# Designing a nanobody against a Microbacterium alpha-glucosidase C-terminal domain-containing protein

Target sequence: MDVGAPAVFAFRRTLGAQRLLVIANLSSSAVTPHLPEAERDYWRDERPILNNVVGEDRADAALSPWEAKVYAR

Starting nanobody, numbered sequentially rather than by an antibody scheme: QVQLVESGGGSVQAGGSLRLSCAASGKDIYIFFVGWFRQAPGKEREGVAALSDDGSSTYYADSVKGRFTVSLDNAKNTVYLQMNSLKPEDTALYYCAALINPSAPSLGRDFRRYWGQGTQVTVSA

This is the structural model for those sequences.
């Protein structure tokens, strides 16, 4: 998935009945992912089921250094 | 218990190549992705490359794009980083890291980030 940000790695997976979005900031700087509009809409109301640091719930919010999140729907 | 073990580091002259390996072990785990990171003395750790669990999605830092290739051997649960056209500025301690559910296949919400101990890469001018 192209998110328009140089250090953000994002992709979808299916795990059982769930669809997952994995998104990670692979840098030491805060980075804002630029999710495609369809992805932003799809995940708009979801909260992460996993994160490694306290951060914003929105999938398109800025990611702290090394922040990784997993969303499920 | 989940473990990540890196290997393949060493010394090489500029322009040379090395291949790093990161082997993930553990029973009944699910790996979301594996990434390679590096830290040079006096610098912050940076992400180098990452690969999704099925190998279909990859990431490369701009500083290594076109020179490094990440790949996966599903049979061995091992991720590789092929490093070509190495430069002195690639000198660093290289780590693999993974985002893993240690309780698969329960579909539990216990996803964690794991790090290896690191392997040194030194590139001489």
């Amino acid at each position: 998935m192209d998110v328009g940000a140089p250090a953000v790695f994002a992709f979808r997976r299916t795990l059982g009945a769930q669809r997952l979005l994995v998104i990670a900031n692979l840098s030491s700087s805060a980075v804002t992912p630029h999710l495609p509009e369809a992805e932003r809409d799809y995940w708009r109301d979801e909260r992460p089921i996993l994160n490694n640091v306290v951060g914003e719930d929105r999938a398109d919010a800025a990611l702290s250094p090394w922040e990784a999140k997993v969303y499920a729907r | 218990q989940v473990q990540l073990v890196e290997s393949g580091g060493g010394s090489v002259q500029a322009g040379g190549s090395l291949r790093l390996s990161c082997a993930a072990s553990g029973k009944d785990i699910y790996i979301f992705f594996v990434g390679w990171f590096r830290q040079a003395p006096g610098k912050e750790r940076e992400g180098v490359a990452a690969l999704s669990d099925d190998g279909s999605s990859t990431y490369y830092a701009d500083s290594v794009k076109g020179r490094f290739t990440v790949s996966l051997d599903n049979a061995k649960n091992t991720v590789y980083l092929q490093m070509n056209s190495l430069k002195p500025e690639d000198t660093a301690l290289y780590y693999c890291a993974a985002l893993i559910n240690p309780s698969a296949p329960s579909l539990g919400r216990d996803f964690r980030r794991y790090w290896g101990q690191g392997t040194q890469v030194t590139v001489s001018a």

All structures and outcomes here are computer predictions that have not been tested experimentally.

## 1. What does Ala50→Pro do in CDR2?

This change is predicted to impair binding. Neither the starting nanobody nor the variant can be placed reliably on the target, so there are no contacts to compare. Proline restricts the backbone and removes an amide hydrogen, which may suit this position poorly. The starting design remains the template, the design on which each change is made.

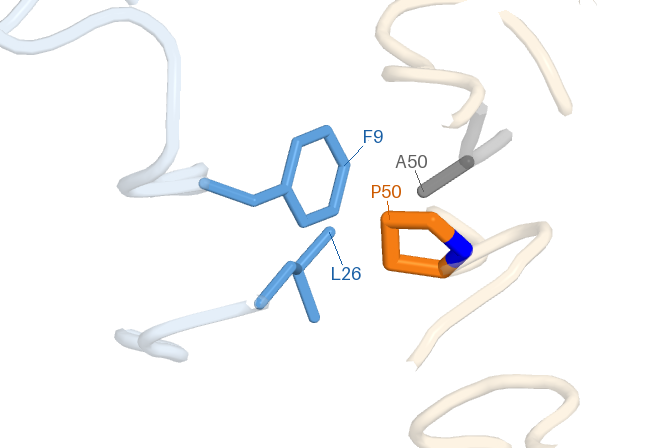
Ala50→Pro near target Phe9 and Leu26, with the old side chain in gray, the new one in orange and target residues in blue. Dashes in these pictures mark polar contacts in a single prediction; a bond that most other predictions lack is treated as absent in the text.

## 2. How does Ser57→Pro fare in the same loop?

Predicted affinity falls. The binding position is uncertain with either residue, so contacts offer no explanation, although proline could restrict the shapes open to CDR2. The template keeps Ser57.

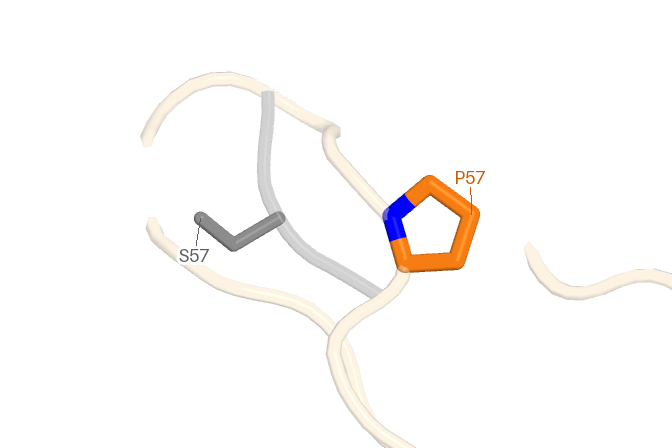
Ser57→Pro, with the old binder laid onto the new pose and no target residue close enough to draw.

## 3. What follows from Asp54→Trp in CDR2?

The swap is computed to be unfavorable. It trades a small, negatively charged side chain for a large aromatic one, and the nanobody still has no dependable placement. Either the lost charge or the added bulk could be responsible. Asp54 stays.

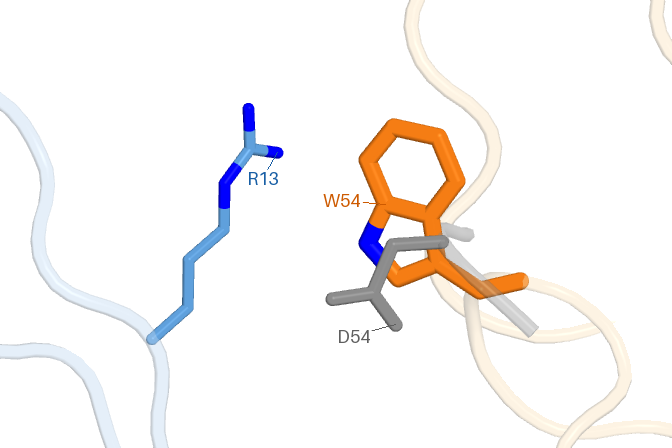
Asp54→Trp beside target Arg13.

## 4. What happens with Ala50→Val?

Predicted affinity rises. The nanobody now takes up a defined position, with its Val50 against target Phe9, on a strand, and Leu26, in a loop. Valine plausibly covers this hydrophobic patch better than alanine, while keeping the ordinary backbone that proline lacks. The Val50 design becomes the template.

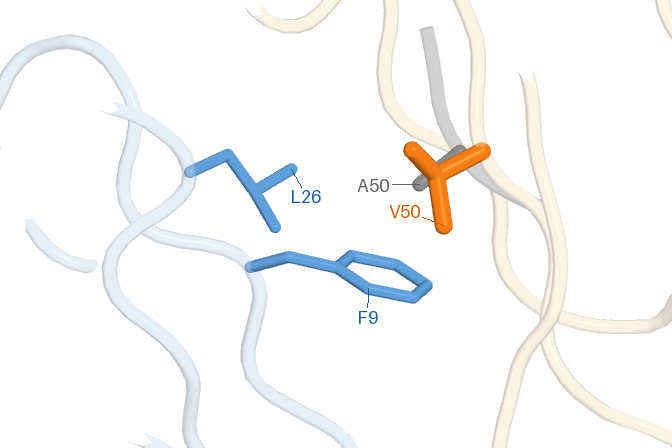
Ala50→Val with target Phe9 and Leu26.

## 5. How does CDR2 respond to Tyr59→Val?

The change is predicted to impair binding severely. In the template, Tyr59 lies against target Ala7, Phe9 and Leu26, whereas the valine variant has no reliable placement. Valine is hydrophobic but short, and it probably cannot cover the surface that the tyrosine ring spans. Tyr59 is retained.

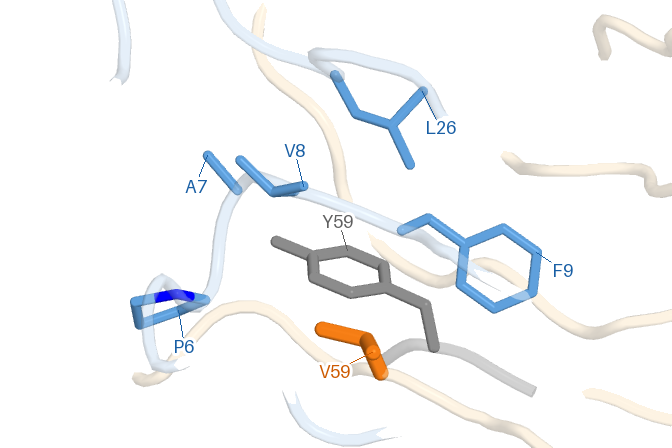
Tyr59→Val among target Pro6, Ala7, Val8, Phe9 and Leu26.

## 6. What does Tyr30→Phe/Ser52→Leu do across CDR1 and CDR2?

Predicted affinity falls sharply. Beforehand, the binder's Tyr30 forms a hydrogen bond with target Arg13, and its Ser52 sits against target Phe11. Afterward, the binding position is uncertain. Phenylalanine lacks the tyrosine hydroxyl and leucine needs more room than serine, but this step cannot separate the two effects. Neither change is kept.

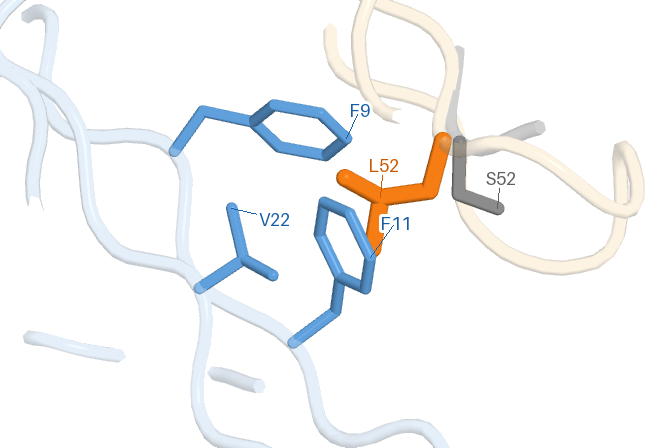
Ser52→Leu near target Phe9, Phe11 and Val22, with the variant laid onto the earlier design's pose.

## 7. What comes of Phe111→Ser in CDR3?

Predicted affinity is about the same. The binder's Phe111 rests against target Leu50, Asn51 and Asn52. Serine keeps the Leu50 contact and forms a hydrogen bond with the backbone of Asn51, which may offset the missing ring. Elsewhere, binder Phe33 gains target Ala68 but loses Leu26, and binder Trp115 loses target Trp66. With no clear advantage to serine, the template keeps Phe111.

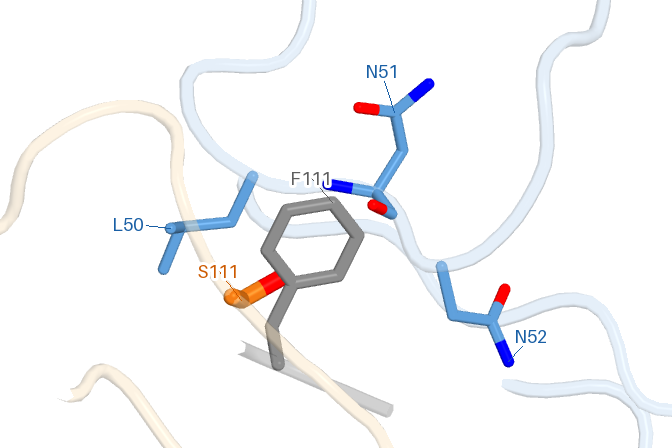
Phe111→Ser with target Leu50, Asn51 and Asn52.

## 8. How does Arg113→Leu in CDR3 compare with the template?

It is predicted to improve binding greatly. Arg113 lies against target Trp66, a loop residue, and forms a hydrogen bond with its backbone. Leucine gives up that bond but keeps the contact, and the binder's Phe111 now also reaches target Val70.

A likely reading is that an uncharged, hydrophobic side chain suits the Trp66 region and lets CDR3 settle more closely. Burying part of an arginine may cost more than its hydrogen bond returns. Leu113 joins Val50 in the template.

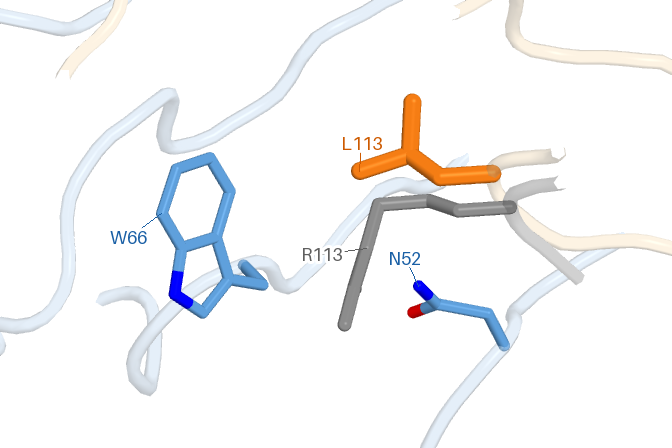
Arg113→Leu with target Asn52 and Trp66.

## 9. What does Ser52→Leu do on its own?

Alone, it is computed to be strongly unfavorable. The binder's Ser52 touches target Phe11, and with leucine there the complex no longer has a dependable arrangement. The space beside that ring is probably too tight for a larger side chain. This change could account for the outcome of step 6, though that used an earlier template and the effect of Tyr30→Phe remains unknown. Ser52 stays.

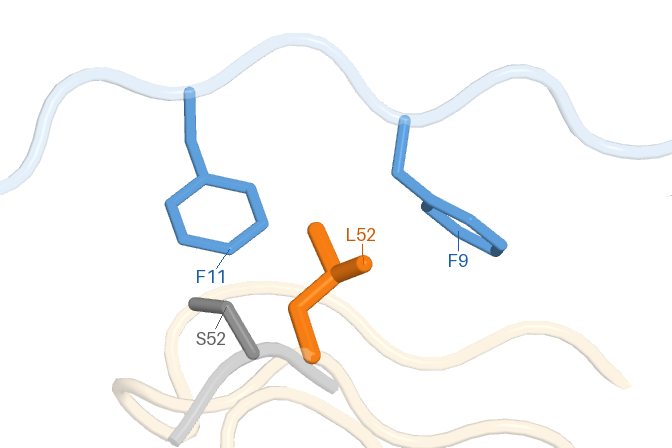
Ser52→Leu next to target Phe9 and Phe11.

## 10. What is the effect of Ser106→Asn in CDR3?

The change is computed to be roughly neutral. Neither residue makes a lasting contact with the target, which fits an exchange of small polar side chains away from the interface. Binder Tyr59 gains a hydrogen bond to the backbone of target Ala7, without an evident benefit. The template is unchanged.

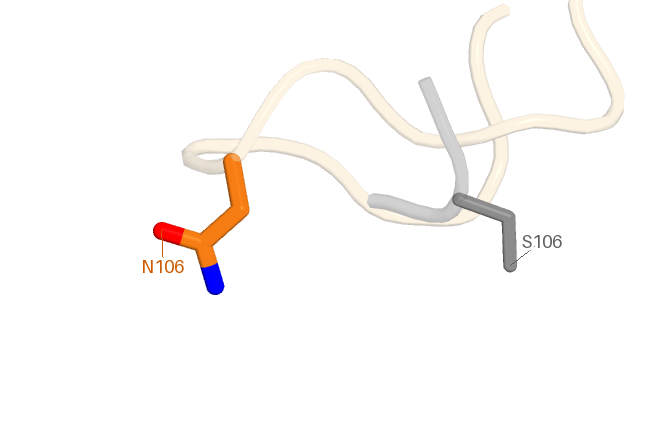
Ser106→Asn, with the old binder laid onto the new pose and no target residue near enough to show.

## 11. How does Phe33→Ile play out in CDR1?

Predicted affinity falls steeply. The binder's Phe33 spans target Phe9, Phe11, Ala24 and Leu26. Isoleucine keeps the phenylalanine contacts and picks up Val22, but loses Ala24 and Leu26. Both side chains are hydrophobic, so shape is the likely difference: a flat ring can extend across the strands to the neighboring loop. Phe33 remains in the template.

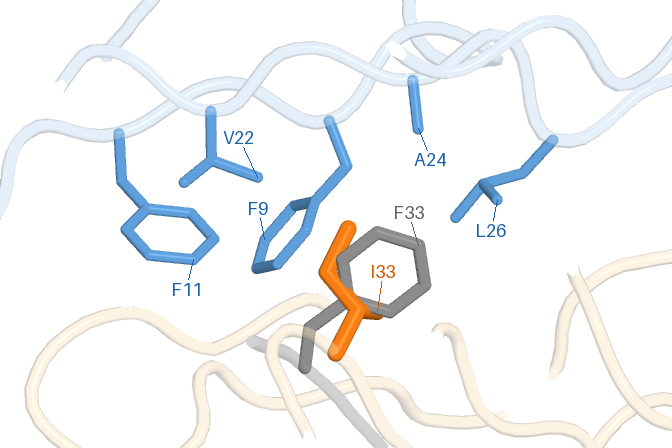
Phe33→Ile with target Phe9, Phe11, Val22, Ala24 and Leu26.

## 12. What happens in CDR2 with Leu51→Tyr?

Predicted affinity hardly moves. The binder's Leu51 only grazes target Phe9, and tyrosine does the same. This side chain probably points mostly away from the target, so a ring adds little. The template keeps Leu51.

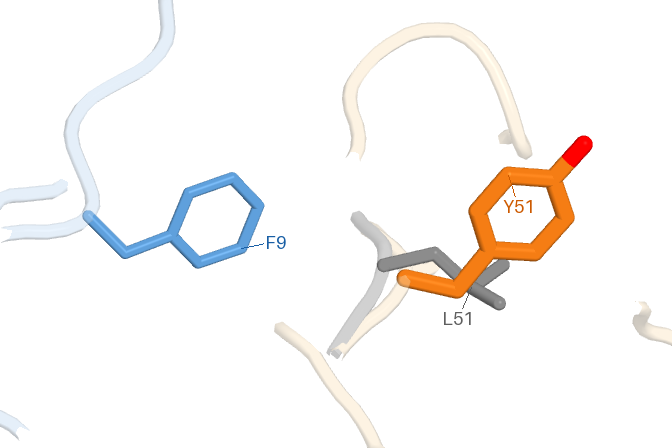
Leu51→Tyr near target Phe9.

## 13. What does Phe111→Ser do now that Leu113 is present?

This time it is predicted to impair binding heavily. The binder's Phe111 now covers target Leu50, Asn51, Asn52, Ala68 and Val70, of which serine retains only Leu50. The backbone hydrogen bond of step 7 does not appear. Binder Leu113 also loses target Trp66, while binder Leu107 gains target Leu15.

The ring seems to matter more once it reaches Ala68 and Val70, and it may help hold its CDR3 neighbor in place. A change that is neutral in one template can thus be costly in another. Phe111 stays.

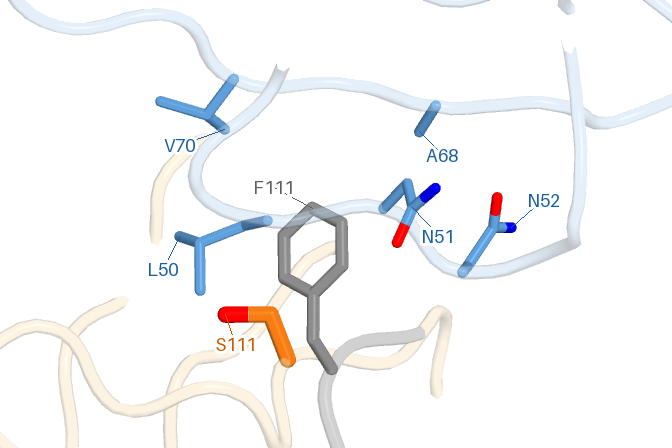
Phe111→Ser with target Leu50, Asn51, Asn52, Ala68 and Val70.

## 14. How does the pair Tyr59→Thr/Phe111→Trp fare?

Together the changes are computed to be highly unfavorable. In the template, binder Tyr59 covers target Ala7, Phe9 and Leu26, while binder Phe111 covers the patch around target Leu50 and Val70. The variant cannot be placed with any certainty. Threonine resembles the valine of step 5 in shape, and tryptophan may be too bulky, but neither is tested alone. Both are set aside.

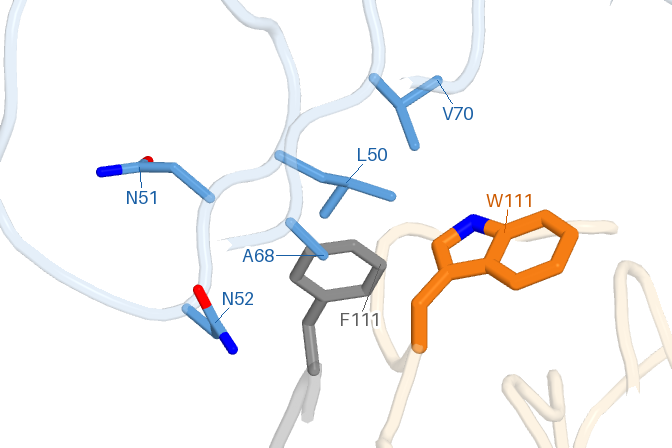
Phe111→Trp near target Leu50, Asn51, Asn52, Ala68 and Val70, with the variant laid onto the earlier design's pose.

## 15. What follows from Phe32→Val in CDR1?

There is a large fall in predicted affinity. The binder's Phe32 bridges target Val22, Leu50 and Val70, all on strands, whereas valine reaches only Val22. The losses spread: binder Phe111 leaves target Val70, framework Arg45 leaves target Trp66, and framework Gly47 loses its backbone hydrogen bond with the backbone of target Leu26. This suggests that the ring helps seat the whole nanobody. Phe32 is retained.

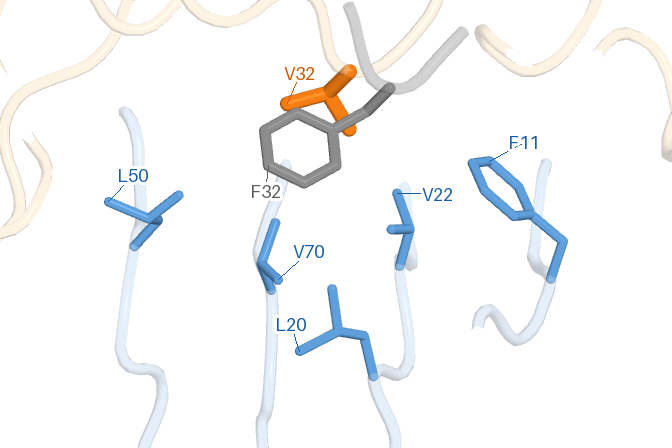
Phe32→Val with target Phe11, Leu20, Val22, Leu50 and Val70.

## 16. What does Asp110→Gly/Leu113→Phe do in CDR3?

The pair is predicted to improve binding. Binder position 110 has no persistent target contact as either aspartate or glycine. At position 113, phenylalanine keeps leucine's contact with target Trp66 and extends to target Leu26.

A wider hydrophobic contact fits the trend from arginine to leucine. However, glycine removes a charge and frees the backbone, so the gain cannot be assigned to either change alone. Both enter the template, alongside Val50.

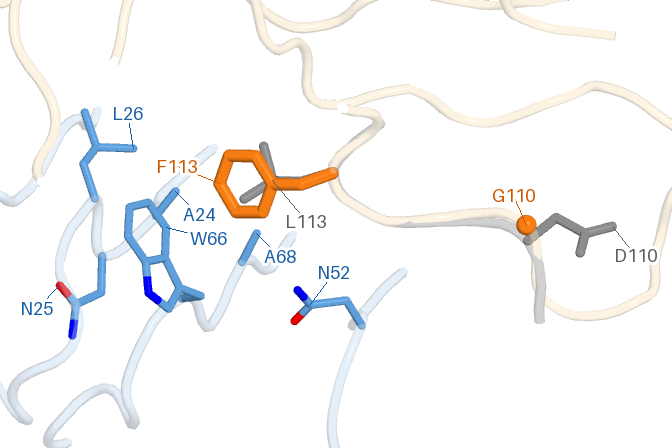
Asp110→Gly/Leu113→Phe with target Ala24, Asn25, Leu26, Asn52, Trp66 and Ala68.

## 17. How does Phe111→His compare?

Predicted affinity falls substantially. Histidine keeps the contacts with target Leu50 and Asn51 and forms a hydrogen bond with the backbone of Ala68, but it no longer lies against Asn52, Ala68 or Val70. Binder Asn101 also loses target Leu50. A smaller, more polar ring appears to be a poor substitute on this largely hydrophobic patch, even with a new hydrogen bond. The template keeps Phe111.

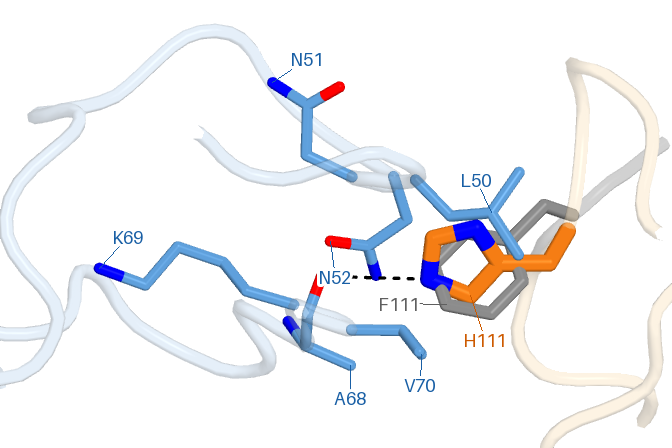
Phe111→His with target Leu50, Asn51, Asn52, Ala68, Lys69 and Val70.

## 18. What comes of Ser57→Trp in CDR2?

The change is computed to be very unfavorable. Serine and tryptophan both touch target Phe9 and Phe11, so the contacts do not explain the result. The large ring may crowd the interface or strain CDR2 without reaching any new partner. Ser57 stays.

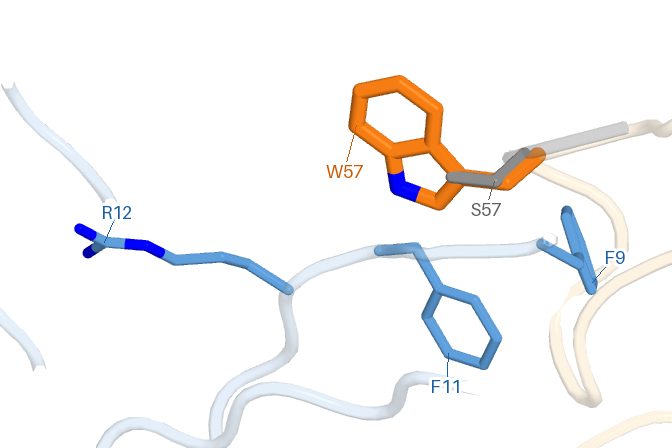
Ser57→Trp with target Phe9, Phe11 and Arg12.

## 19. What is the effect of Asp53→Phe in CDR2?

Predicted affinity is essentially unchanged. The binder's Asp53 forms a salt bridge with target Arg13, while phenylalanine makes no stable contact. The bridge seems dispensable, perhaps because the neighboring Asp54 also pairs with Arg13 in the template. The change is not carried forward.

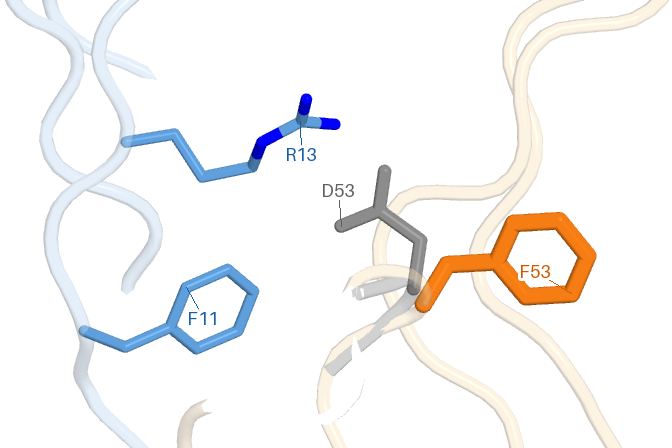
Asp53→Phe near target Phe11 and Arg13.

## What the predictions favor against this target

The best design overall carries Ala50→Val/Asp110→Gly/Arg113→Phe. Its predicted affinity is far above that of the starting nanobody, and its interface is modelled with confidence.

Final sequence: QVQLVESGGGSVQAGGSLRLSCAASGKDIYIFFVGWFRQAPGKEREGVAVLSDDGSSTYYADSVKGRFTVSLDNAKNTVYLQMNSLKPEDTALYYCAALINPSAPSLGRGFRFYWGQGTQVTVSA

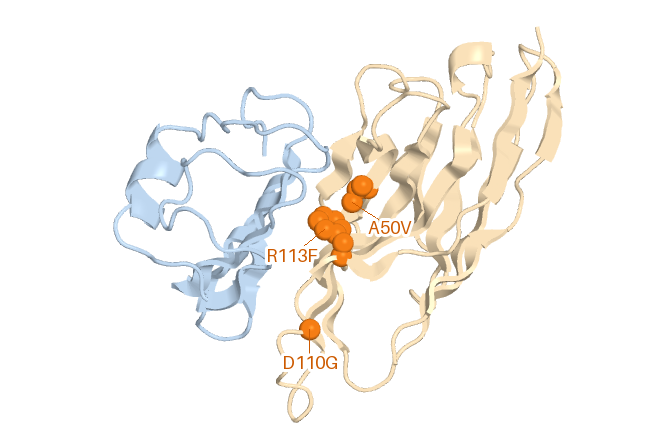
The whole final complex, with the target in pale blue, the binder in pale orange and side chains that differ from the start as orange spheres.

The predictions favor broad hydrophobic coverage of the target's strands and adjoining loops, largely by aromatic rings. Binder Phe33 spans target Phe9, Phe11, Val22, Ala24 and Leu26, while Phe32 bridges target Val22, Leu50 and Val70. Binder Tyr59 and the compact Val50 share target Phe9 and Leu26. In CDR3, Phe111 covers the patch from target Leu50 to Val70, and position 113 favors a hydrophobic residue over arginine beside target Trp66. The best version has phenylalanine there, introduced together with Gly110.

The nanobody's framework also takes part, although no step changes it. Its Phe37, Arg45 and Trp115 meet target Trp66, and its Gly47 forms a backbone hydrogen bond with target Leu26.

Beside target Phe11, the predictions favor keeping the small serines at binder positions 52 and 57. Near target Arg13, Asp53 appears replaceable, whereas the one change at Asp54 is computed to be unfavorable, albeit before the nanobody has a reliable placement. Binder positions 51 and 106 tolerate the changes tried but gain nothing from them.

The changes to avoid are shrinking the rings at binder positions 32, 33 and 59, adding bulk at 52 or 57, and placing proline at 50 or 57. Once position 113 is hydrophobic, a smaller, polar residue at 111 is also predicted to impair binding, even when it brings a hydrogen bond.